# Side-chain requirements of a minibinder against an Aeropyrum zinc finger protein

A proline lodged in a short, cysteine-flanked loop is the most distinctive residue of the site studied here, which also takes in several strands and the face of a helix. The site belongs to a zinc finger ZPR1-type domain-containing protein from Aeropyrum, and the binder is a 65-residue minibinder with two helices. All structures and binding effects described here, however plausible, are computed and not measured.

Target sequence: MGYTLNEQLTDITICPRCSAPSAIYRYSISSERSNEGVYVRIVYSMKCDICGYSESMRGSMPLSVAYKLRHLFIPRVKIALEKTYLLAEKLEKRA

Starting binder sequence: MTKAEQIETLMALKAIQMRPLRGIERAAERRGMTDEDRREIDRRKREVRAAYDDAIREVAARPDN

Predicted complex (target, then binder):
């Protein structure tokens, strides 16, 4: 069993277009192993139920970069990043 | 994955985390923003900007290969 990070979040936030508390967003964060190391993949989408504004993105970054940013994520994601980072370090030491 | 793709991801995440703060700011302005509201909103904006700008600089400084 390798390192895994797999968190999904659905929440409500303020719509950037109309400022109503009506934007529903989905945020998915997971880890992937590649030839170049462990990466964190992020998938984000949002849609406002009032004005119809929507946006989305997807991207990846090295686990070490995501770990440095961990304090900016909600506590559940922060804890998952910390756990994933520590497991990755332990596996590298044993190799 | 290229440095350019990593930097683009970081810039997009920065924008995504900044947008709710702008919405919260506009809502507070409509209600009548207190000094405490302004200080907290500004503090969070600085925290997000500094963290992502530092991460972008770190990735940009990595050797290209």
């Amino acid at each position: 069993m390798g390192y895994t990070l797999n968190e999904q979040l659905t929440d409500i936030t303020i719509c950037p277009r109309c400022s109503a508390p009506s934007a529903i967003y989905r945020y998915s964060i997971s880890s992937e192993r590649s030839n170049e190391g462990v990466y964190v993949r992020i998938v984000y989408s949002m849609k406002c139920d009032i004005c119809g504004y929507s946006e989305s993105m997807r991207g990846s970054m090295p686990l070490s970069v995501a770990y440095k940013l961990r304090h900016l994520f909600i506590p559940r994601v922060k804890i998952a990043l910390e756990k994933t980072y520590l497991l990755a370090e332990k596996l590298e030491k044993r190799a | 994955m290229t440095k350019a793709e990593q930097i683009e991801t970081l810039m997009a995440l920065k924008a995504i985390q900044m947008r709710p703060l702008r919405g919260i700011e506009r809502a507070a302005e409509r209600r009548g923003m207190t000094d405490e509201d302004r200080r907290e909103i500004d503090r969070r904006k600085r925290e997000v900007r500094a963290a992502y700008d530092d991460a972008i600089r770190e990735v940009a400084a990595r050797p290209d290969n």

In the starting model, the binder's first helix lies across the target's strands and reaches that proline, Pro16, while its second helix rests against target Lys68, Leu69 and Leu72. Each mutant is compared with the reference, meaning the best design so far, which is initially the starting binder.

## 1. Glutamate in place of Tyr52

Glutamate in place of Tyr52, on the binder's second helix, is expected to weaken binding greatly. The tyrosine rests against target Leu69 and Leu72, whereas the mutant cannot be placed reliably on the target. A short, charged side chain is probably a poor substitute for a ring covering these leucines. Tyr52 stays.

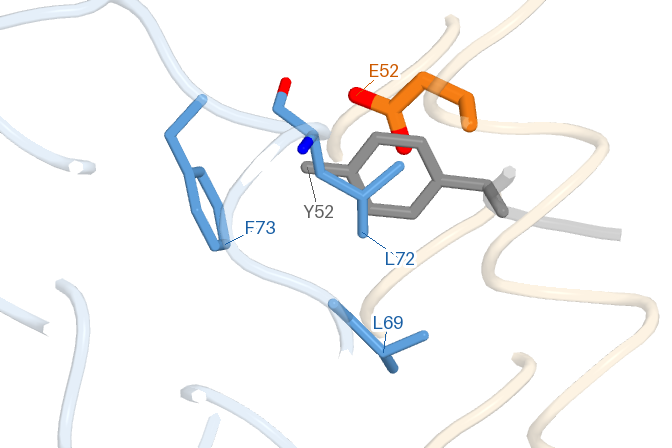
Glutamate (orange) in place of binder Tyr52 (gray), with target Leu69, Leu72 and Phe73 in blue. The close-ups each come from a single predicted structure, whose polar contacts are dashed; the text goes by what most predictions agree on, which may be fewer bonds.

## 2. Isoleucine in place of Gln17

Think of isoleucine in place of Gln17, on the first helix, as a large downgrade to predicted binding. The glutamine only grazes target Leu72 and Phe73, yet the swap leaves the modelled complex uncertain. Such light contacts do not explain so large a loss, and the reference is unchanged.

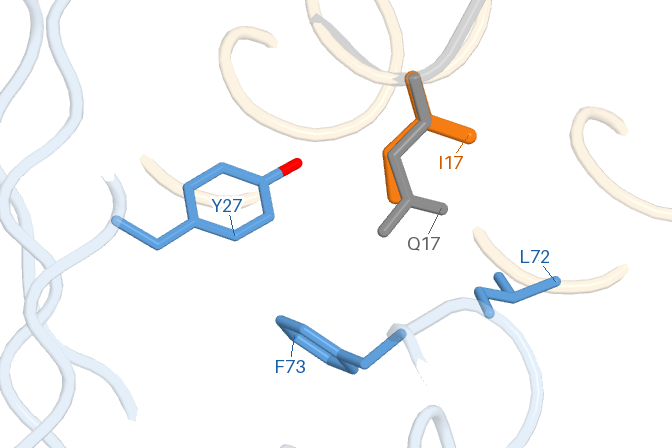
Isoleucine in place of binder Gln17, with target Tyr27, Leu72 and Phe73.

## 3. Valine in place of Ile24

If the binder carries valine in place of Ile24, it is predicted to bind about as strongly. Either side chain at this first-helix position just brushes target Ile14, so the extra carbon of isoleucine seems to contribute little. Elsewhere, binder Met1 loses its backbone hydrogen bond to target Glu36. The swap is not adopted.

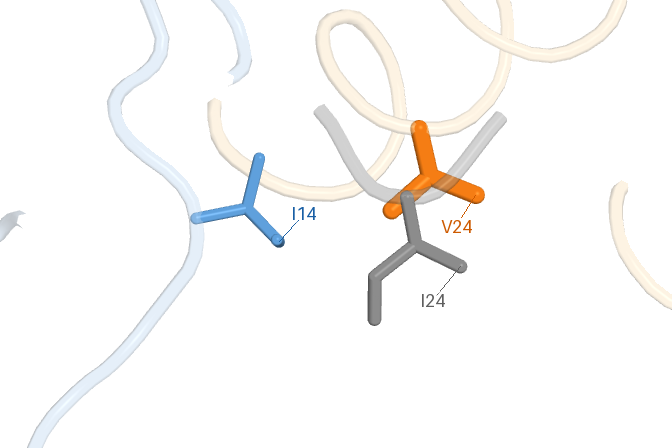
Valine in place of binder Ile24, with target Ile14.

## 4. Tyrosine in place of Gln6 and threonine in place of Val59

Tyrosine in place of Gln6, together with threonine in place of Val59, is expected to leave binding much as it is. On the first helix, the glutamine meets target Pro62, and the tyrosine adds target Tyr39, Ser60 and Met61. On the second, valine and threonine alike skim target Val65. The hydrogen bond from binder Met1 to target Glu36 is again lost. Broader contact brings no evident net gain, and neither swap is kept.

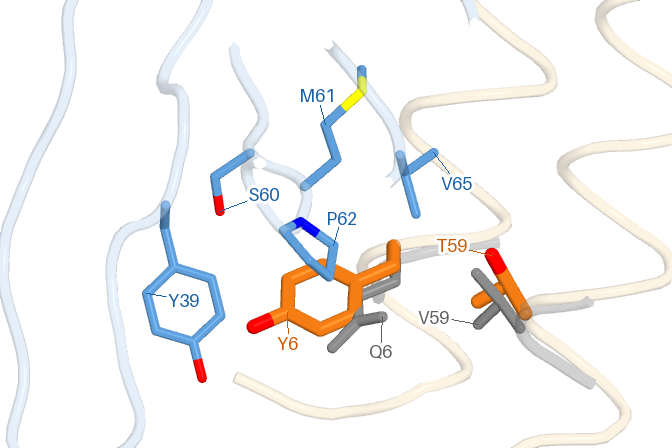
Tyrosine and threonine in place of binder Gln6 and Val59, with target Tyr39, Ser60, Met61, Pro62 and Val65.

## 5. Phenylalanine in place of Leu13

Think of phenylalanine in place of Leu13 as an upgrade to predicted binding. From the first helix, the leucine contacts target Ile42 and Met61; the phenylalanine keeps both and extends to Tyr44 and Met57. The larger ring probably covers this hydrophobic face of the strands more fully, and aromatic rings generally pair well with tyrosine and methionine.

Binder Ala12 also gains contact with target Met57, binder Asn65 replaces Met1 as the hydrogen-bond partner of target Glu36, and binder Thr9 loses its hold on target Ser60. This mutant becomes the reference.

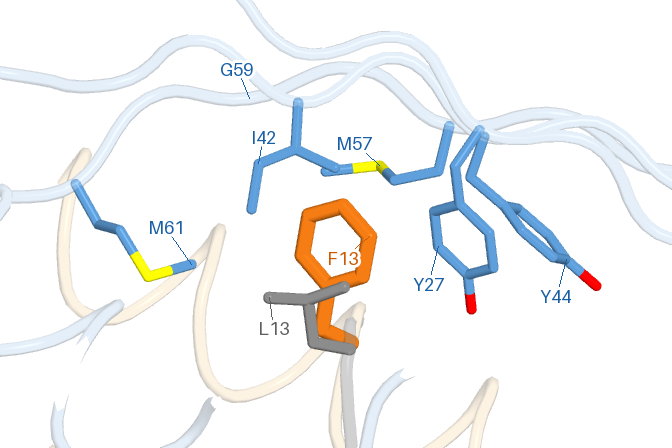
Phenylalanine in place of binder Leu13, with target Ile42, Tyr44, Met57 and Met61.

## 6. Histidine in place of Leu10

With histidine in place of Leu10, the binder is predicted to hold the target less strongly. This first-helix leucine spans target Met61 and Val65, but histidine retains only Met61. Binder Gln6 and Arg62 also part from target Pro62, and binder Ala55 from target Leu69. A polar ring appears ill suited to this nonpolar spot, and Leu10 stays.

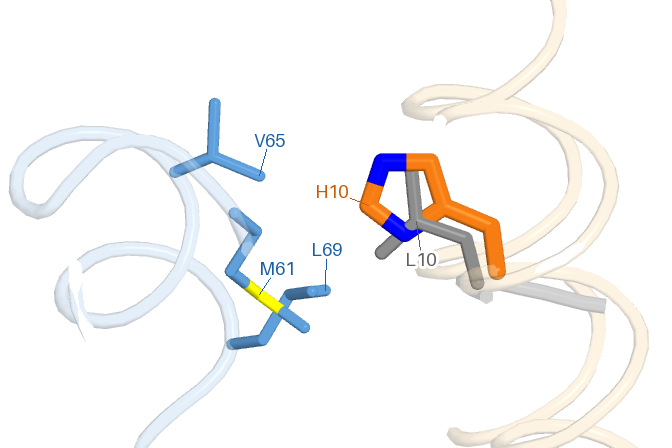
Histidine in place of binder Leu10, with target Met61, Val65 and Leu69.

## 7. Phenylalanine in place of Leu10

Phenylalanine in place of Leu10 is expected to weaken binding greatly. Like leucine, it contacts target Met61 and Val65. Binder Ala51 gains target Leu72, but binder Arg62 leaves target Pro62 and binder Asn65 loses its bond to target Glu36. Since phenylalanine is also hydrophobic, the trouble may be the shape of a rigid ring, although the contacts do not account for the size of the loss. The swap is discarded.

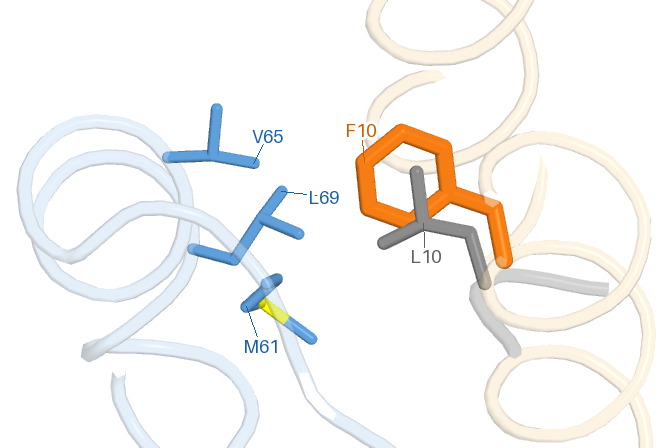
Phenylalanine in place of binder Leu10, with target Met61, Val65 and Leu69.

## 8. Glutamate in place of Thr9 and serine in place of Ala55

Glutamate in place of Thr9 and serine in place of Ala55 amount to a large downgrade to predicted binding. On the first helix, threonine's contacts with target Met57 and Gly59 give way to a hydrogen bond with the backbone of Ser60. On the second, alanine sits against target Leu69, whereas serine only skims it and Val65. Binder Leu10 also loses target Val65, and binder Ala12 loses target Met57.

Added polarity may disturb nonpolar packing at either position, but the two effects cannot be separated. Neither swap is kept.

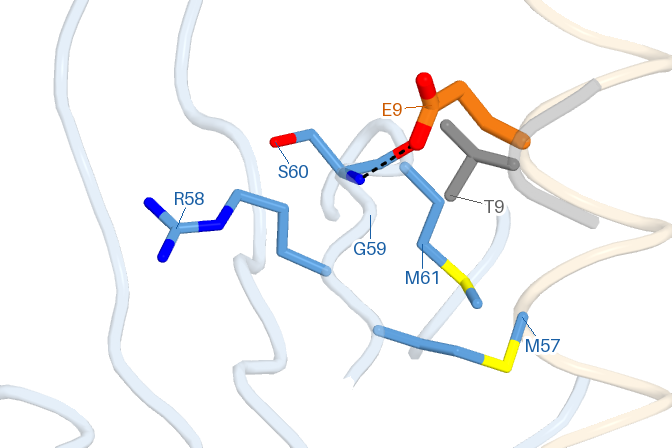
Glutamate in place of binder Thr9, with target Met57, Gly59 and Ser60.

## 9. Valine in place of Ile24, alongside Phe13

If the current reference takes valine in place of Ile24, it is predicted to bind about as strongly. Here the isoleucine makes firm contact with target Ile14, which the shorter valine scarcely reaches. Loosening this contact appears to cost little, in keeping with the earlier result at this position. Ile24 remains.

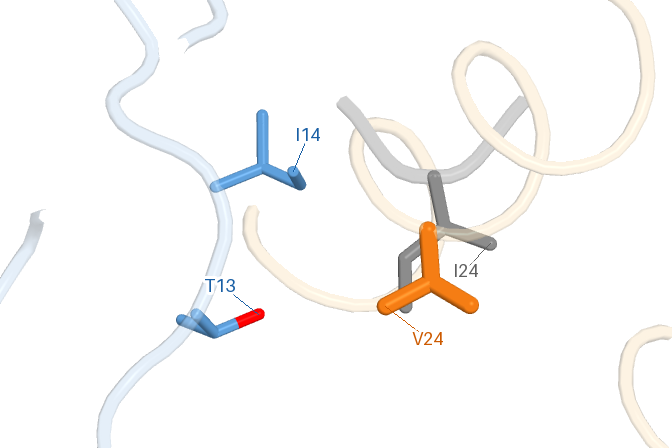
Valine in place of binder Ile24, with target Thr13 and Ile14.

## 10. Histidine in place of Pro20

Histidine in place of Pro20, within the first helix, is expected to improve binding. The proline makes only glancing contact with target Ile14 and Tyr25. Histidine settles against both, adds target Thr13 and hydrogen-bonds to the backbone of Ile14. Binder Arg30 gains a bond to the backbone of target Cys18, although binder Phe13 loses target Met61 and binder Arg19 loses target Pro16.

The gain plausibly comes from a ring that can both pack and hydrogen-bond, and removing a proline may also steady the helix. This mutant becomes the reference.

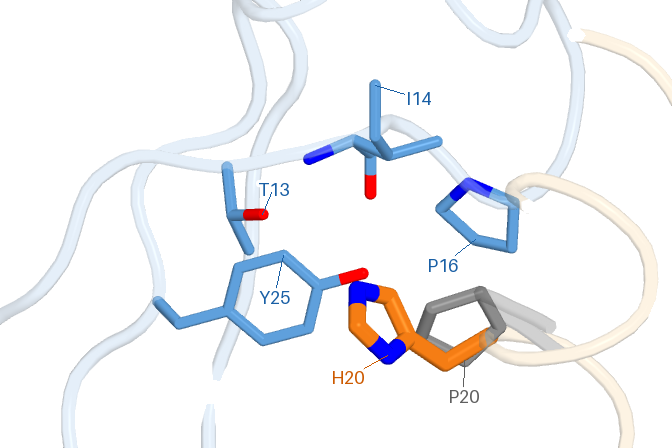
Histidine in place of binder Pro20, with target Thr13, Ile14, Pro16 and Tyr25.

## 11. Serine in place of both Met1 and Asn65

Think of serine in place of both Met1 and Asn65, the binder's terminal residues, as an upgrade to predicted binding. The methionine lies against target Ser60, which its replacement only brushes. The asparagine has no stable partner in the reference, and its replacement lightly touches target Glu36. Binder Glu58 gains target Val65, while binder Gln6 loses target Pro62.

These small shifts do not clearly explain the gain, and neither swap can be credited alone. Both are carried into the new reference.

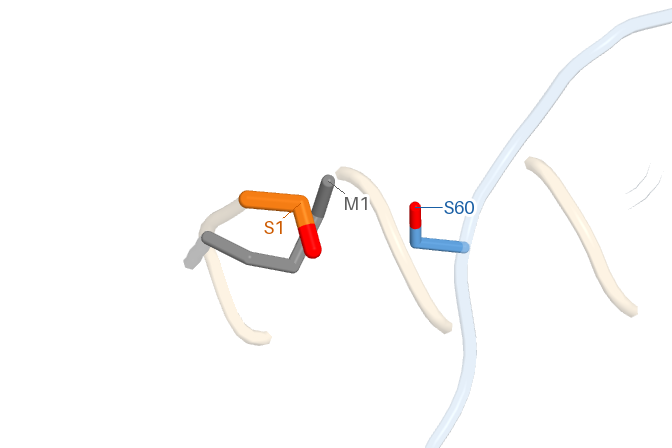
Serine in place of binder Met1, with target Ser60.

## 12. Arginine in place of Ile16 and glutamine in place of Glu58

With arginine in place of Ile16 and glutamine in place of Glu58, the binder is predicted to bind less strongly. On the first helix, arginine keeps isoleucine's contacts with target Tyr44 and Met57 but brings a charge to a largely nonpolar patch, and binder Thr9 and Ala12 lose that methionine. On the second, glutamine stays against target Val65 but trades the salt bridge with Lys68 for hydrogen bonds to Ser64 and Lys68. Either change could be responsible, and neither is retained.

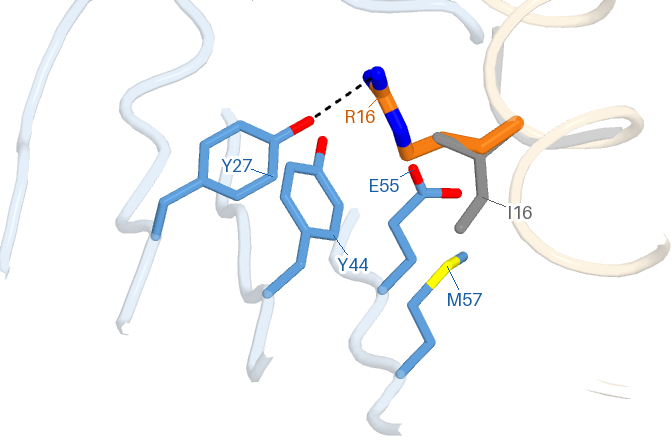
Arginine in place of binder Ile16, with target Tyr27, Tyr44, Glu55 and Met57.

## 13. Isoleucine in place of Ser1

Isoleucine in place of Ser1 is expected to weaken binding. Where the terminal serine hardly reaches target Ser60, isoleucine lies against both Ser60 and Tyr39, and binder Gln6 regains target Pro62. The contacts therefore do not explain the loss, a reminder that more contact need not mean a better design. Ser1 stays.

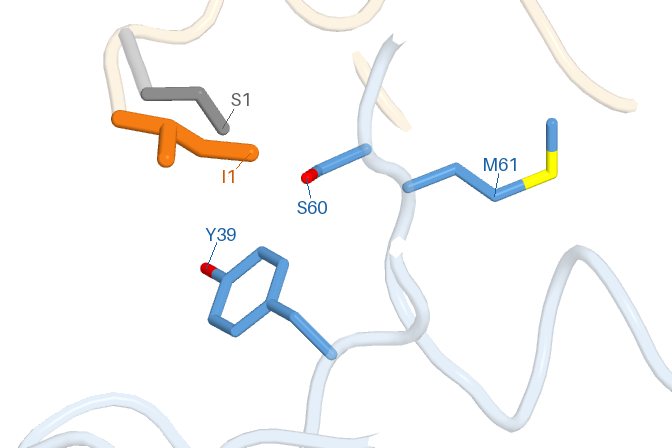
Isoleucine in place of binder Ser1, with target Tyr39, Ser60 and Met61.

## 14. Aspartate in place of Glu58

Think of aspartate in place of Glu58 as a roughly neutral swap for predicted binding. The shorter acid loses contact with target Val65 but preserves the salt bridge to Lys68, and binder Arg62 gains a hydrogen bond to target Ser64. Charge may matter more than length here. The reference keeps Glu58.

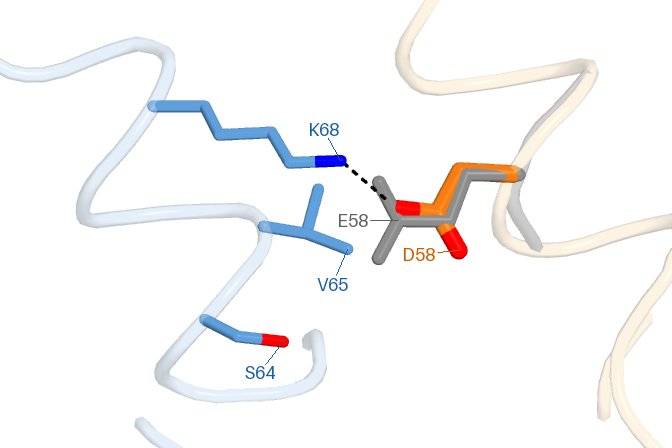
Aspartate in place of binder Glu58, with target Ser64, Val65 and Lys68.

## 15. Methionine in place of Gln17 and glutamate in place of Arg19

If the first helix carries methionine in place of Gln17 and glutamate in place of Arg19, the binder is predicted to bind far less strongly. The glutamine now rests against target Leu72, which methionine only grazes. The arginine forms a salt bridge with target Glu55, whereas glutamate finds no lasting partner and may be repelled. Binder Arg26 also loses its bond to the backbone of target Arg17.

Charge reversal is a tempting explanation, but the earlier swap at Gln17 is very costly by itself, so either position may contribute. Both swaps are dropped.

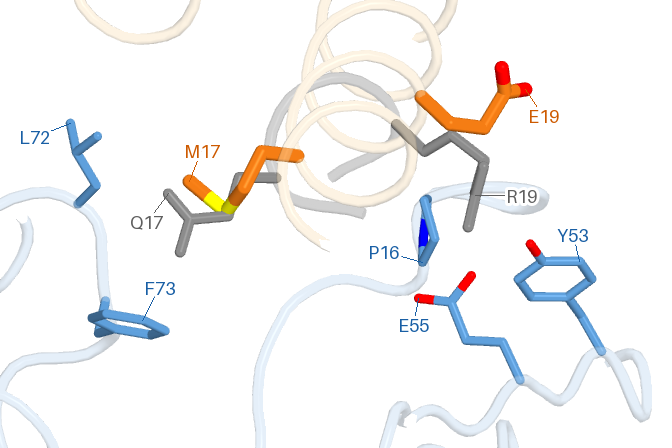
Methionine and glutamate in place of binder Gln17 and Arg19, with target Pro16, Tyr53, Glu55, Leu72 and Phe73.

## 16. Tyrosine in place of Leu10

Tyrosine in place of Leu10 is expected to weaken binding. It preserves leucine's contacts with target Met61 and Val65, but the surrounding interface shifts. Binder Phe13 exchanges target Tyr44 for Met61, binder His20 loses target Tyr25, and binder Ala55 loses target Leu69, although binder Arg19 gains a hydrogen bond to target Tyr53. As with histidine and phenylalanine, a ring here seems to alter how the binder sits. Leu10 is retained.

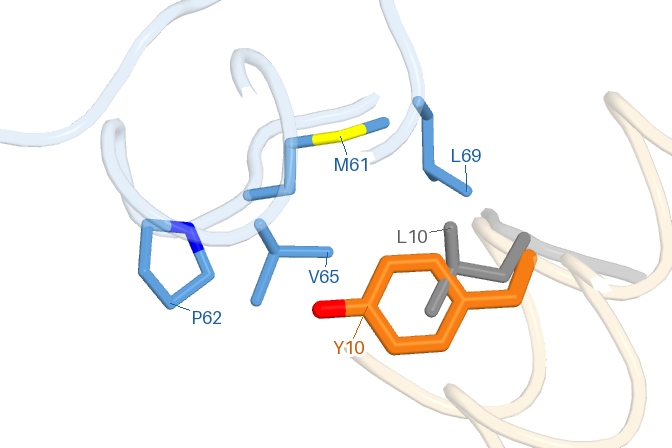
Tyrosine in place of binder Leu10, with target Met61, Pro62, Val65 and Leu69.

## The resulting design and the target's preferences

The best design overall is mutant 11, which differs from the start by Ser1, Phe13, His20 and Ser65. Its predicted binding is far better than that of the starting binder, and its interface is modelled with confidence.

Final binder sequence: STKAEQIETLMAFKAIQMRHLRGIERAAERRGMTDEDRREIDRRKREVRAAYDDAIREVAARPDS

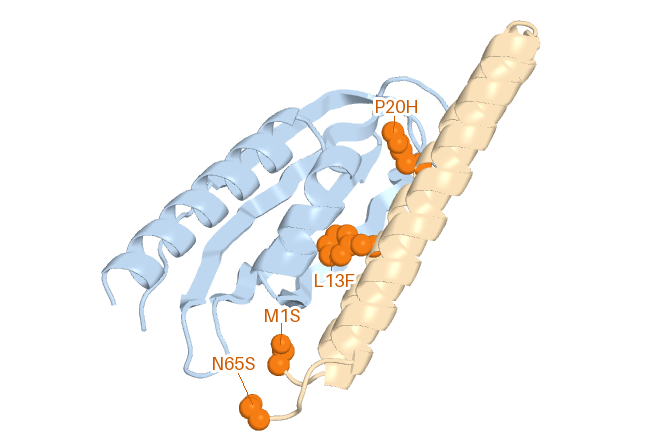
The whole final complex, with the target in pale blue, the binder in pale orange and the side chains that differ from the start as orange spheres.

The predictions favor a hydrophobic core on the binder's first helix: leucine at 10 against target Met61 and Val65, phenylalanine at 13 over target Ile42, Tyr44 and Met57, and isoleucine at 16 beside it. Further along, they favor histidine over proline at 20, facing target Thr13 and Tyr25. On the second helix, the preferred design covers target Leu69 and Leu72 with tyrosine at 52, supported by a small alanine at 55.

Around this core, it pairs binder Arg19 with target Glu55 and an acid of either length at binder position 58 with target Lys68. Binder Arg26 and Arg30 bond to the backbone of the target's cysteine loop, though no mutant tests them. Serines at the binder's ends are favored as a pair, and position 24 accepts isoleucine or valine.

The predictions disfavor rings at binder position 10, glutamate at 52, and isoleucine at 1 or 17. Less certainly, because the evidence comes from paired swaps, they argue against adding charge or polarity at 9, 16 and 55, and against giving up either salt bridge.